# Editing a nanobody against Pseudomonas Cas2

The surface this nanobody covers is a helical patch on the CRISPR-associated protein Cas2 from Pseudomonas. All structures and binding changes described here are computed; none is measured.

Target sequence: MIRVLLSLDLEKSEDQRDDFYAILESKGWKKTKDVDTVWTIKFTKLDPDNEDHYKRIRNRLASVFIEAATELKLKRVRYVAQLGNAEVIARVIKKADDKYKCFGGVLYPEK

Starting nanobody: DVQLQASGGGSVQAGGSLRLSCVASQNINPNVILGWYRQVPGSQRERVALIFGGKTIYAGSVEGRFTISRDNAKNSIYLQMNNLKPEDSAVYYCRARGKKKYWGQGTQVTVSS

Folding the sequences together gives this model.
């Protein structure tokens, strides 16, 4: 089983926020009650000792958020995620070359 | 601006069915998110079903019982409600989302036990 904790930031998208959340909930994601940006999901069939399974999860995250950003015409989605014991990742979904794509993000402020 | 007109509400016994309709005043882009919401007095409006981009989303409480559908030629969406329960009683609103949200007037659904 691999557990995922994720925090989302939707840039300038207050009007689209509720529909974005509905898309995530429909895909099995659970929003935490008291911490507004935080979501969880569990992958019960995936092995925490298999590196390919972490790659599947990373690709699924990007795919889900690209789809949602495309449908809602979002400006930008940033997320930070912890997948089991793997290092924390940061990603940015934004439009480039007229398509929504996933880019690496910066986890900590630069000097 | 888009105007939405909802209809098809009424009273039915538990286990019964109803079909709600919502007609838009003008053509709606196929990628616009359309949906149904419901409200019980004293509570906030809750999402029931959405349809967009060939996909559908349901609230867990209605999944398997309710079906949202779209007829682009008639600028309409529908909500087929089967196996109705008393807790489904509410005012049902249709909504269209483009850059802004547009709401229809409500239609009352009452399910008696």
């Amino acid at each position: 089983m691999i557990r995922v904790l994720l925090s989302l930031d939707l840039e300038k998208s207050e009007d689209q926020r509720d529909d974005f959340y509905a898309i995530l909930e429909s895909k099995g994601w659970k929003k935490t009650k008291d911490v507004d940006t935080v979501w969880t999901i569990k992958f019960t069939k995936l092995d925490p000792d298999n590196e390919d399974h972490y790659k599947r999860i990373r690709n699924r995250l990007a795919s889900v958020f690209i789809e949602a950003a495309t449908e809602l015409k979002l400006k930008r989605v940033r997320y930070v995620a912890q997948l089991g014991n793997a290092e924390v990742i940061a990603r940015v979904i934004k439009k480039a070359d007229d398509k929504y794509k996933c880019f690496g993000g910066v986890l900590y402020p630069e000097k | 601006d888009v105007q939405l007109q909802a209809s098809g509400g009424g009273s039915v016994q538990a286990g019964g069915s109803l079909r709600l309709s919502c007609v838009a005043s003008q053509n709606i882009n196929p990628n616009v998110i359309l949906g149904w919401y419901r409200q019980v007095p004293g509570s906030q409006r809750e999402r029931v079903a959405l349809i967009f981009g060939g996909k559908t989303i349901y609230a867990g409480s209605v999944e398997g019982r309710f079906t949202i559908s779209r007829d682009n030629a008639k600028n309409s969406i529908y909500l087929q409600m089967n196996n109705l329960k008393p807790e489904d009683s509410a005012v049902y609103y249709c909504r269209a989302r483009g850059k802004k949200k547009y709401w229809g007037q409500g239609t009352q659904v009452t399910v008696s036990s």

Numbering is sequential along each chain and follows no antibody scheme. Residues belong to the binder unless marked as the target's. Each design edits the incumbent, the best design so far.

## Design 1

Val32 to Ile in CDR1, with Phe52 to Tyr and Gly53 to Lys in CDR2, is predicted to be affinity-enhancing. The starting nanobody has no reliable pose. Now Tyr52 rests on target Ile23 and hydrogen-bonds to target Glu67, while Lys53 forms salt bridges with target Glu67 and Glu71. Ile32 makes no stable contact. Charge pairing plausibly helps, though no edit is isolated. All three are kept.

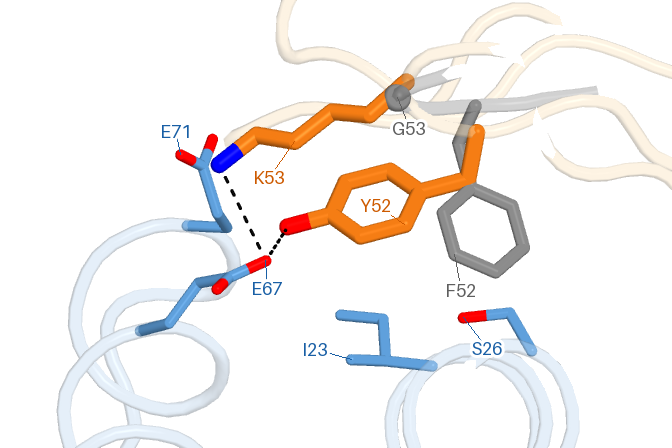
Phe52 to Tyr and Gly53 to Lys near target Ile23, Glu67 and Glu71, with the old binder overlaid on the new pose (old side chains gray, new orange, target blue). In every panel, a dashed line is a polar contact in that particular model; only those that persist from model to model count as bonds in the text.

## Design 2

For Lys53 to Arg with Gly98 to Pro in CDR3, modelled binding is far weaker than the incumbent's. Lys53's salt bridges and Gly98's glancing contact with target Glu71 and Leu72 give way to an uncertain pose. Arginine keeps the charge, so proline's stiffness may be the problem.

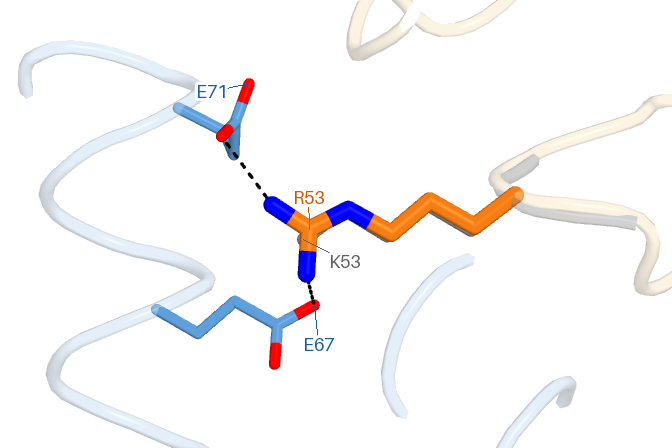
Lys53 to Arg beside target Glu67 and Glu71.

## Design 3

The Leu34 to Ile mutant, in CDR1, is expected to bind more avidly than the incumbent. Neither side chain steadily touches the target, suggesting an indirect effect. Framework Tyr37 gains a hydrogen bond to target Asp18, and Lys99 leaves target Lys73. Ile34 is kept.

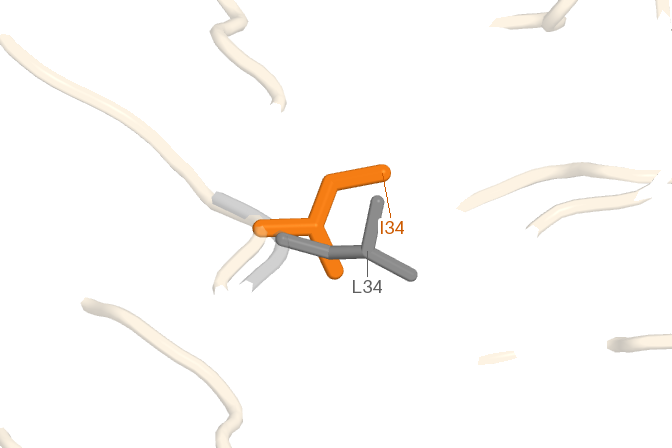
Leu34 to Ile, with no target residue close enough to draw.

## Design 4

Ile33 to Asn (CDR1), Ile57 to Val (CDR2) and Lys101 to Glu (CDR3) are together predicted to be strongly affinity-reducing. Ile33 lies against target Asp19 and Ile23, whereas Asn33 only grazes the aspartate. Val57 preserves packing with target Glu25 and Ser26. Lys101 hydrogen-bonds to the backbone of target Asp15; Glu101 instead puts a like charge beside that residue, and Arg97 loses its bonds to it. Repulsion is a likely contributor.

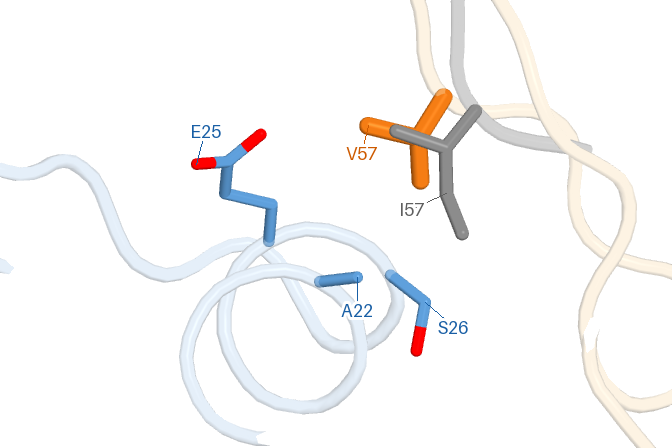
Ile57 to Val near target Ala22, Glu25 and Ser26.

## Design 5

With Tyr52 to Arg alone, computed binding is much weaker than the incumbent's. No dependable pose remains. Tyrosine's ring on target Ile23 and bond to target Glu67 apparently suit this spot better than a flexible positive charge.

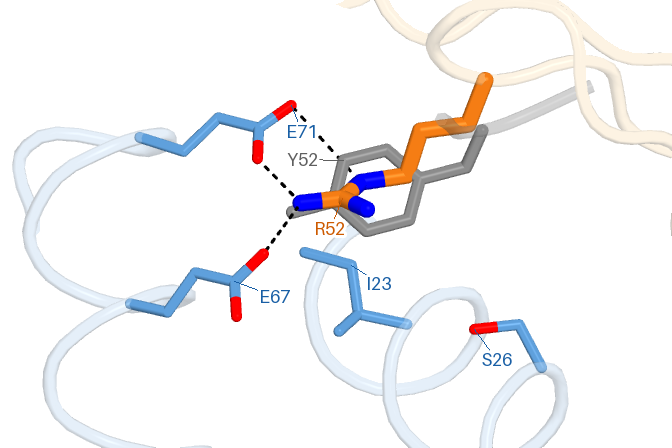
Tyr52 to Arg near target Ile23, Glu67 and Glu71.

## Design 6

The mutant combining Ile33 to Asn and Lys101 to Glu is expected to bind far less avidly than the incumbent. The old residues touch target Asp15, Asp19 and Ile23; the variant cannot be placed reliably. The pair is thus unfavorable even without Val57.

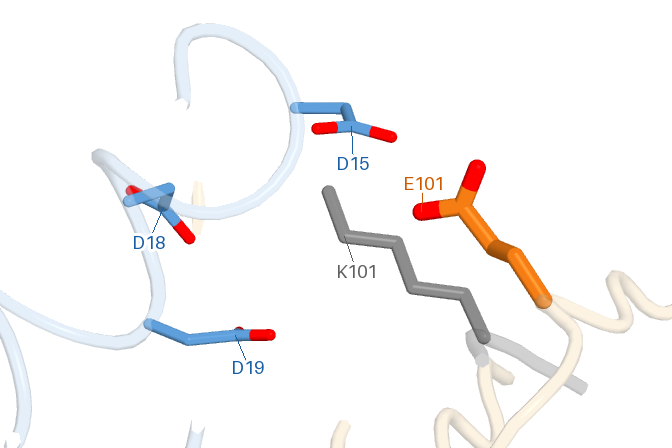
Lys101 to Glu near target Asp15, Asp18 and Asp19.

## Design 7

The prediction for Ile33 to Asn, Lys99 to Asp and Lys101 to Glu is sharply reduced affinity. Lys99 has no steady contact to lose, and the pose is again unresolved. A more acidic CDR3 is probably a poor match for the target's aspartates.

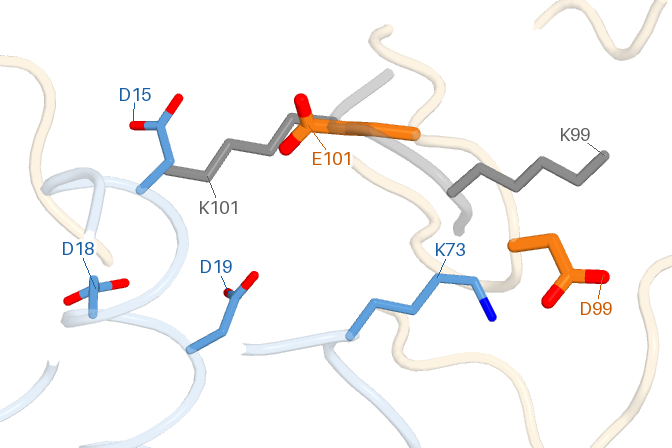
Lys101 to Glu and Lys99 to Asp near target Asp15, Asp18, Asp19 and Lys73.

## Design 8

For Tyr52 to Lys, Ile57 to Met and Lys101 to Asn, modelled binding falls far below the incumbent's. The original residues touch target Ile23, Ser26 and Asp15 respectively, among others. With all three changed and no settled pose, the loss cannot be apportioned.

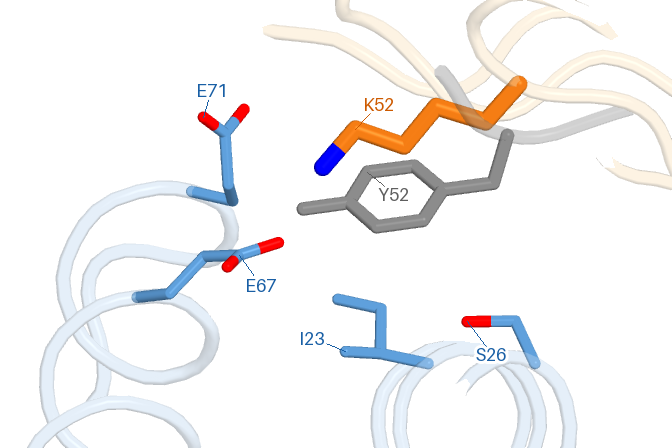
Tyr52 to Lys, with the variant overlaid on the earlier pose, near target Ile23, Glu67 and Glu71.

## Design 9

The mutant carrying Lys55 to Leu (CDR2) and Arg97 to Leu (CDR3) is expected to bind much less avidly than the incumbent. Lys55 leans on target Ser26, and Arg97 forms salt bridges with target Asp15 and Asp19. Leucine cannot pair with these acids, which may explain why no clear pose emerges.

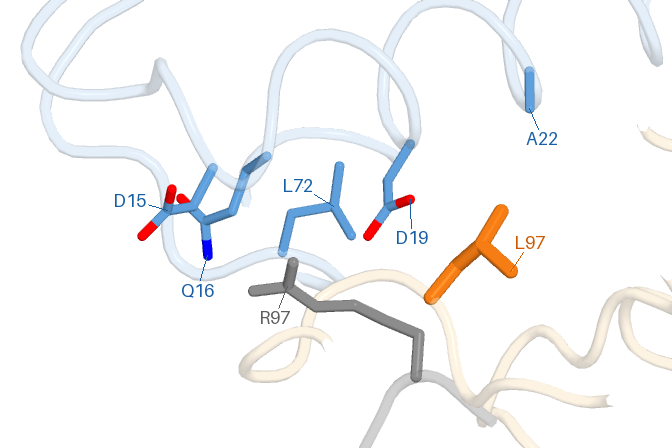
Arg97 to Leu near target Asp15, Asp19 and Leu72.

## Design 10

Pro30 to Thr with Ile33 to Asn, both in CDR1, is predicted to be affinity-enhancing. Position 30 has no steady contact either way. Asn33 replaces nonpolar packing with hydrogen bonds to the side chain and backbone of target Asp19. Ile32 now meets target Glu71 and Tyr52 meets target Ser26, while Tyr37 and Lys101 lose hydrogen bonds.

Both edits are kept. The result points to Glu101 as the liability in designs 4, 6 and 7, although Thr30 may be helping to accommodate Asn33.

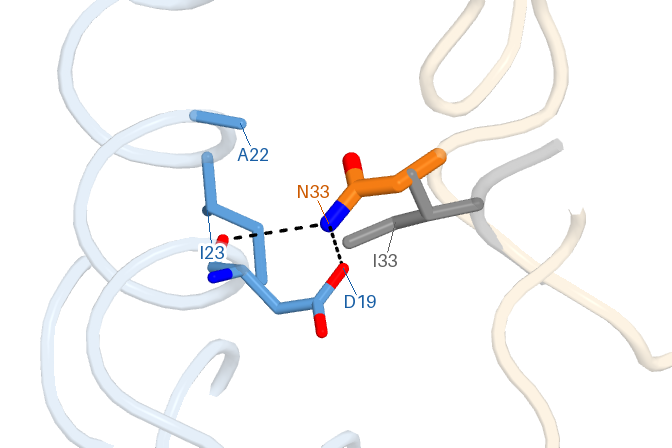
Ile33 to Asn near target Asp19, Ala22 and Ile23.

## Design 11

With Asn31 to Phe (CDR1), Ile57 to Val and Lys100 to Arg (CDR3), computed binding is stronger than the incumbent's. Positions 31 and 100 make no lasting contact before or after. Position 57 shifts from target Ala22 to target Glu25, keeping target Ser26. Framework Tyr37 and Arg47 gain a hydrogen bond and a salt bridge, respectively, to target Asp18. Tyr52's hydrogen bond moves to target Glu71, and Asn33 loses its bond to the target's backbone. The gain may reflect this resettling, and all three edits carry forward.

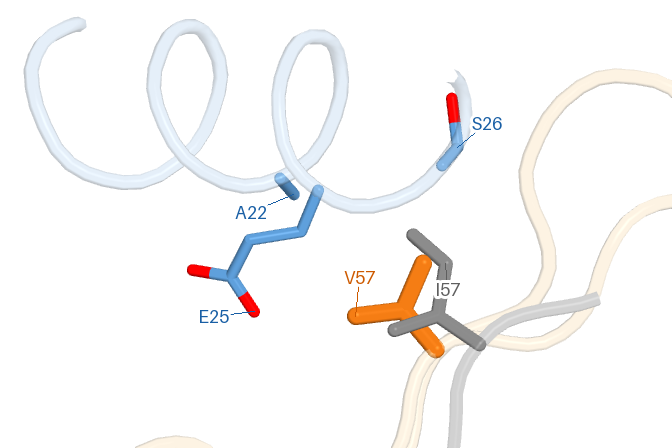
Ile57 to Val beside target Ala22, Glu25 and Ser26.

## Design 12

Tyr52 to Val with Arg97 to Lys is predicted to be strongly affinity-reducing. Valine still touches target Ile23 but cannot hydrogen-bond to target Glu71. Lys97 lies against target Asp19 without arginine's salt bridges, suggesting that charge alone is insufficient there.

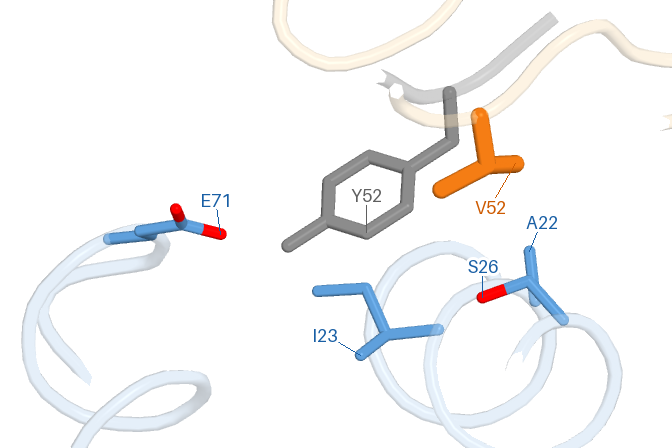
Tyr52 to Val near target Ala22, Ile23, Ser26 and Glu71.

## Design 13

For Ile32 to Val with Leu50 to Asp in CDR2, modelled binding is far weaker than the incumbent's. Ile32 packs against target Glu71 and Leu72; the shorter valine only brushes the glutamate. Position 50 skims target Ala22 either way, but Arg47 loses its salt bridge to target Asp18 and Asn33 its bond to target Asp19. Lost packing and added negative charge could both contribute.

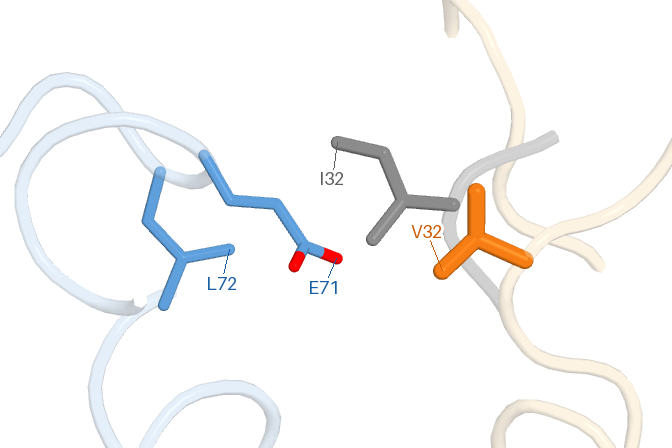
Ile32 to Val beside target Glu71 and Leu72.

## Design 14

The mutant with Ile32 to Asn, Asn33 to Tyr and Tyr52 to Phe is expected to bind far less avidly than the incumbent. Asn32 trades packing for a hydrogen bond to target Glu71, while Phe52, lacking a hydroxyl, loses that bond. Tyr33 still bonds to target Asp19, but Arg97 releases target Asp15, perhaps because of the added bulk.

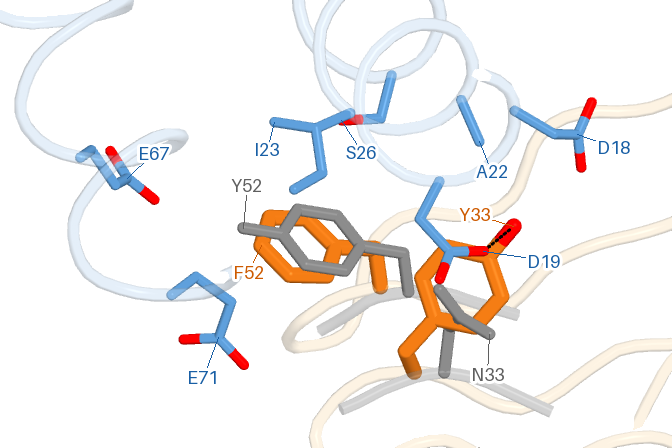
Tyr52 to Phe and Asn33 to Tyr near target Asp19, Ala22, Ile23 and Glu71.

## Design 15

The prediction for Tyr52 to Lys, Lys55 to Asn and Lys101 to Arg is greatly reduced affinity. Contacts with target Ile23, Glu71, Ser26 and Asp15 give way to an undefined pose. Losing the ring at 52 is a plausible cause, given design 5.

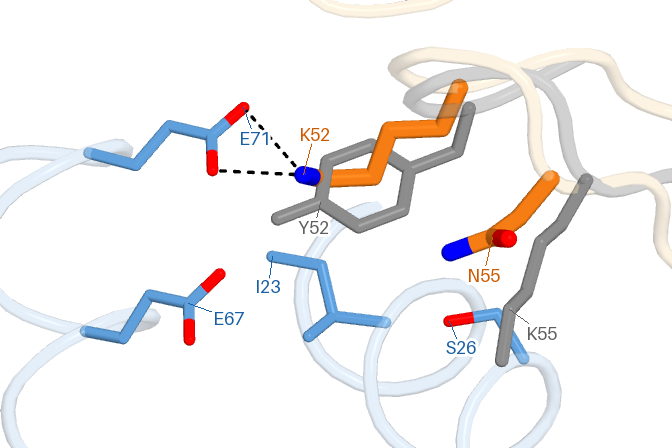
Tyr52 to Lys and Lys55 to Asn near target Ile23, Ser26 and Glu71.

## Design 16

With Tyr52 to Phe, Arg97 to Asn and Lys101 to Gly, computed binding is much weaker than the incumbent's. The edits remove the hydroxyl that reaches target Glu71 and charges that pair with target Asp15 and Asp19. No reliable pose survives, possibly because both regions are disturbed.

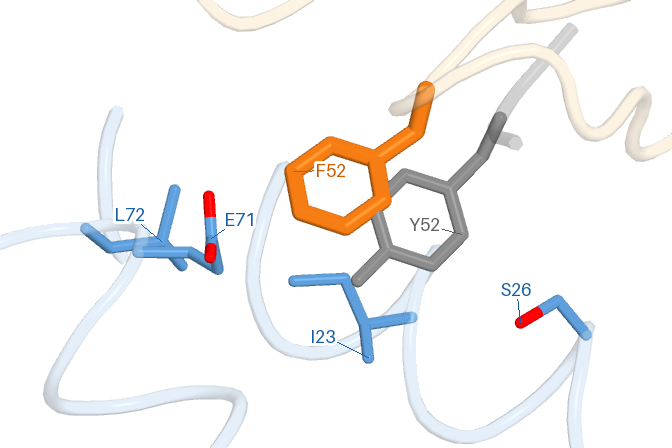
Tyr52 to Phe near target Ile23, Ser26, Glu71 and Leu72.

## Design 17

The mutant with Asn33 to His, Tyr52 to Arg and Lys53 to Arg is expected to bind less avidly than the incumbent. His33 and Arg53 preserve their predecessors' polar contacts. Arg52 adds salt bridges to target Glu67 and Glu71 but approaches the like charge of target Lys27. Arg97 and Lys101 lose their salt bridges to target Asp15, which may outweigh the gains.

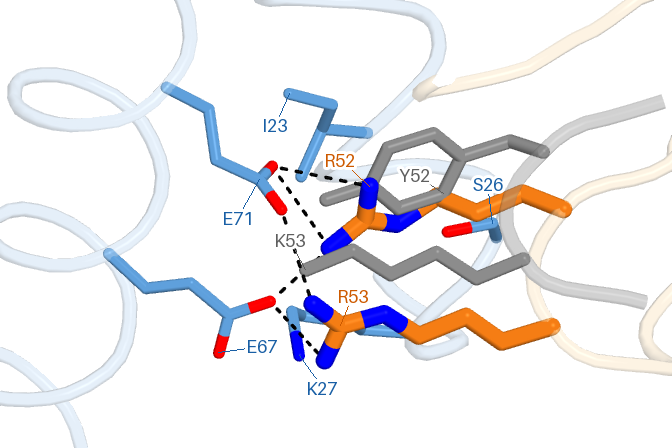
Tyr52 to Arg and Lys53 to Arg near target Lys27, Glu67 and Glu71.

## Design 18

Asn33 to Pro is predicted to be strongly affinity-reducing. Proline touches target Asp19 but cannot donate asparagine's hydrogen bond. Since earlier incumbents tolerate nonpolar Ile33, proline's backbone constraint probably matters too.

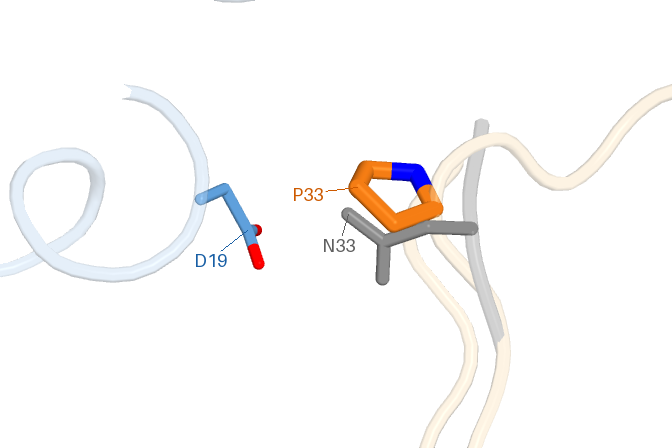
Asn33 to Pro beside target Asp19.

## What this target wants

Design 11 is the best overall, with predicted binding far better than the start's and a confidently modelled interface. It accumulates the edits of designs 1, 3, 10 and 11.

Final sequence: DVQLQASGGGSVQAGGSLRLSCVASQNINTFINIGWYRQVPGSQRERVALIYKGKTVYAGSVEGRFTISRDNAKNSIYLQMNNLKPEDSAVYYCRARGKRKYWGQGTQVTVSS

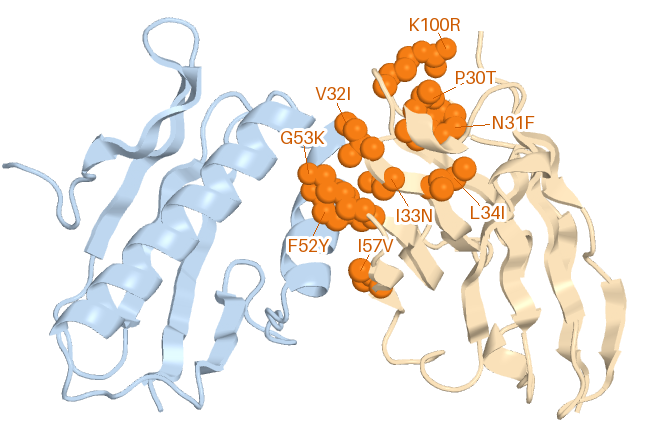
The final complex, with the target pale blue, the binder pale orange and side chains that differ from the start as orange spheres.

The predictions favor positive charges and hydrogen-bond donors matched to this acidic surface. Arg95, Arg97 and Lys101 cover target Asp15 and Asp19, with Asn33 bonding to the latter. Framework Tyr37 and Arg47 hold target Asp18, and Lys53 pairs with target Glu67 and Glu71.

For packing, they favor tyrosine at 52, with its ring on target Ile23 and its hydroxyl near a target glutamate. Aliphatic Ile32 covers target Glu71 and Leu72, while Lys55 and Val57 rest on target Ser26.

They disfavor Arg52 and Pro33, each tested alone. Combined edits also argue against other replacements of Tyr52, any tested replacement of Arg97, and acids at 50 or 101. Added positive charge appears to be no substitute for fit.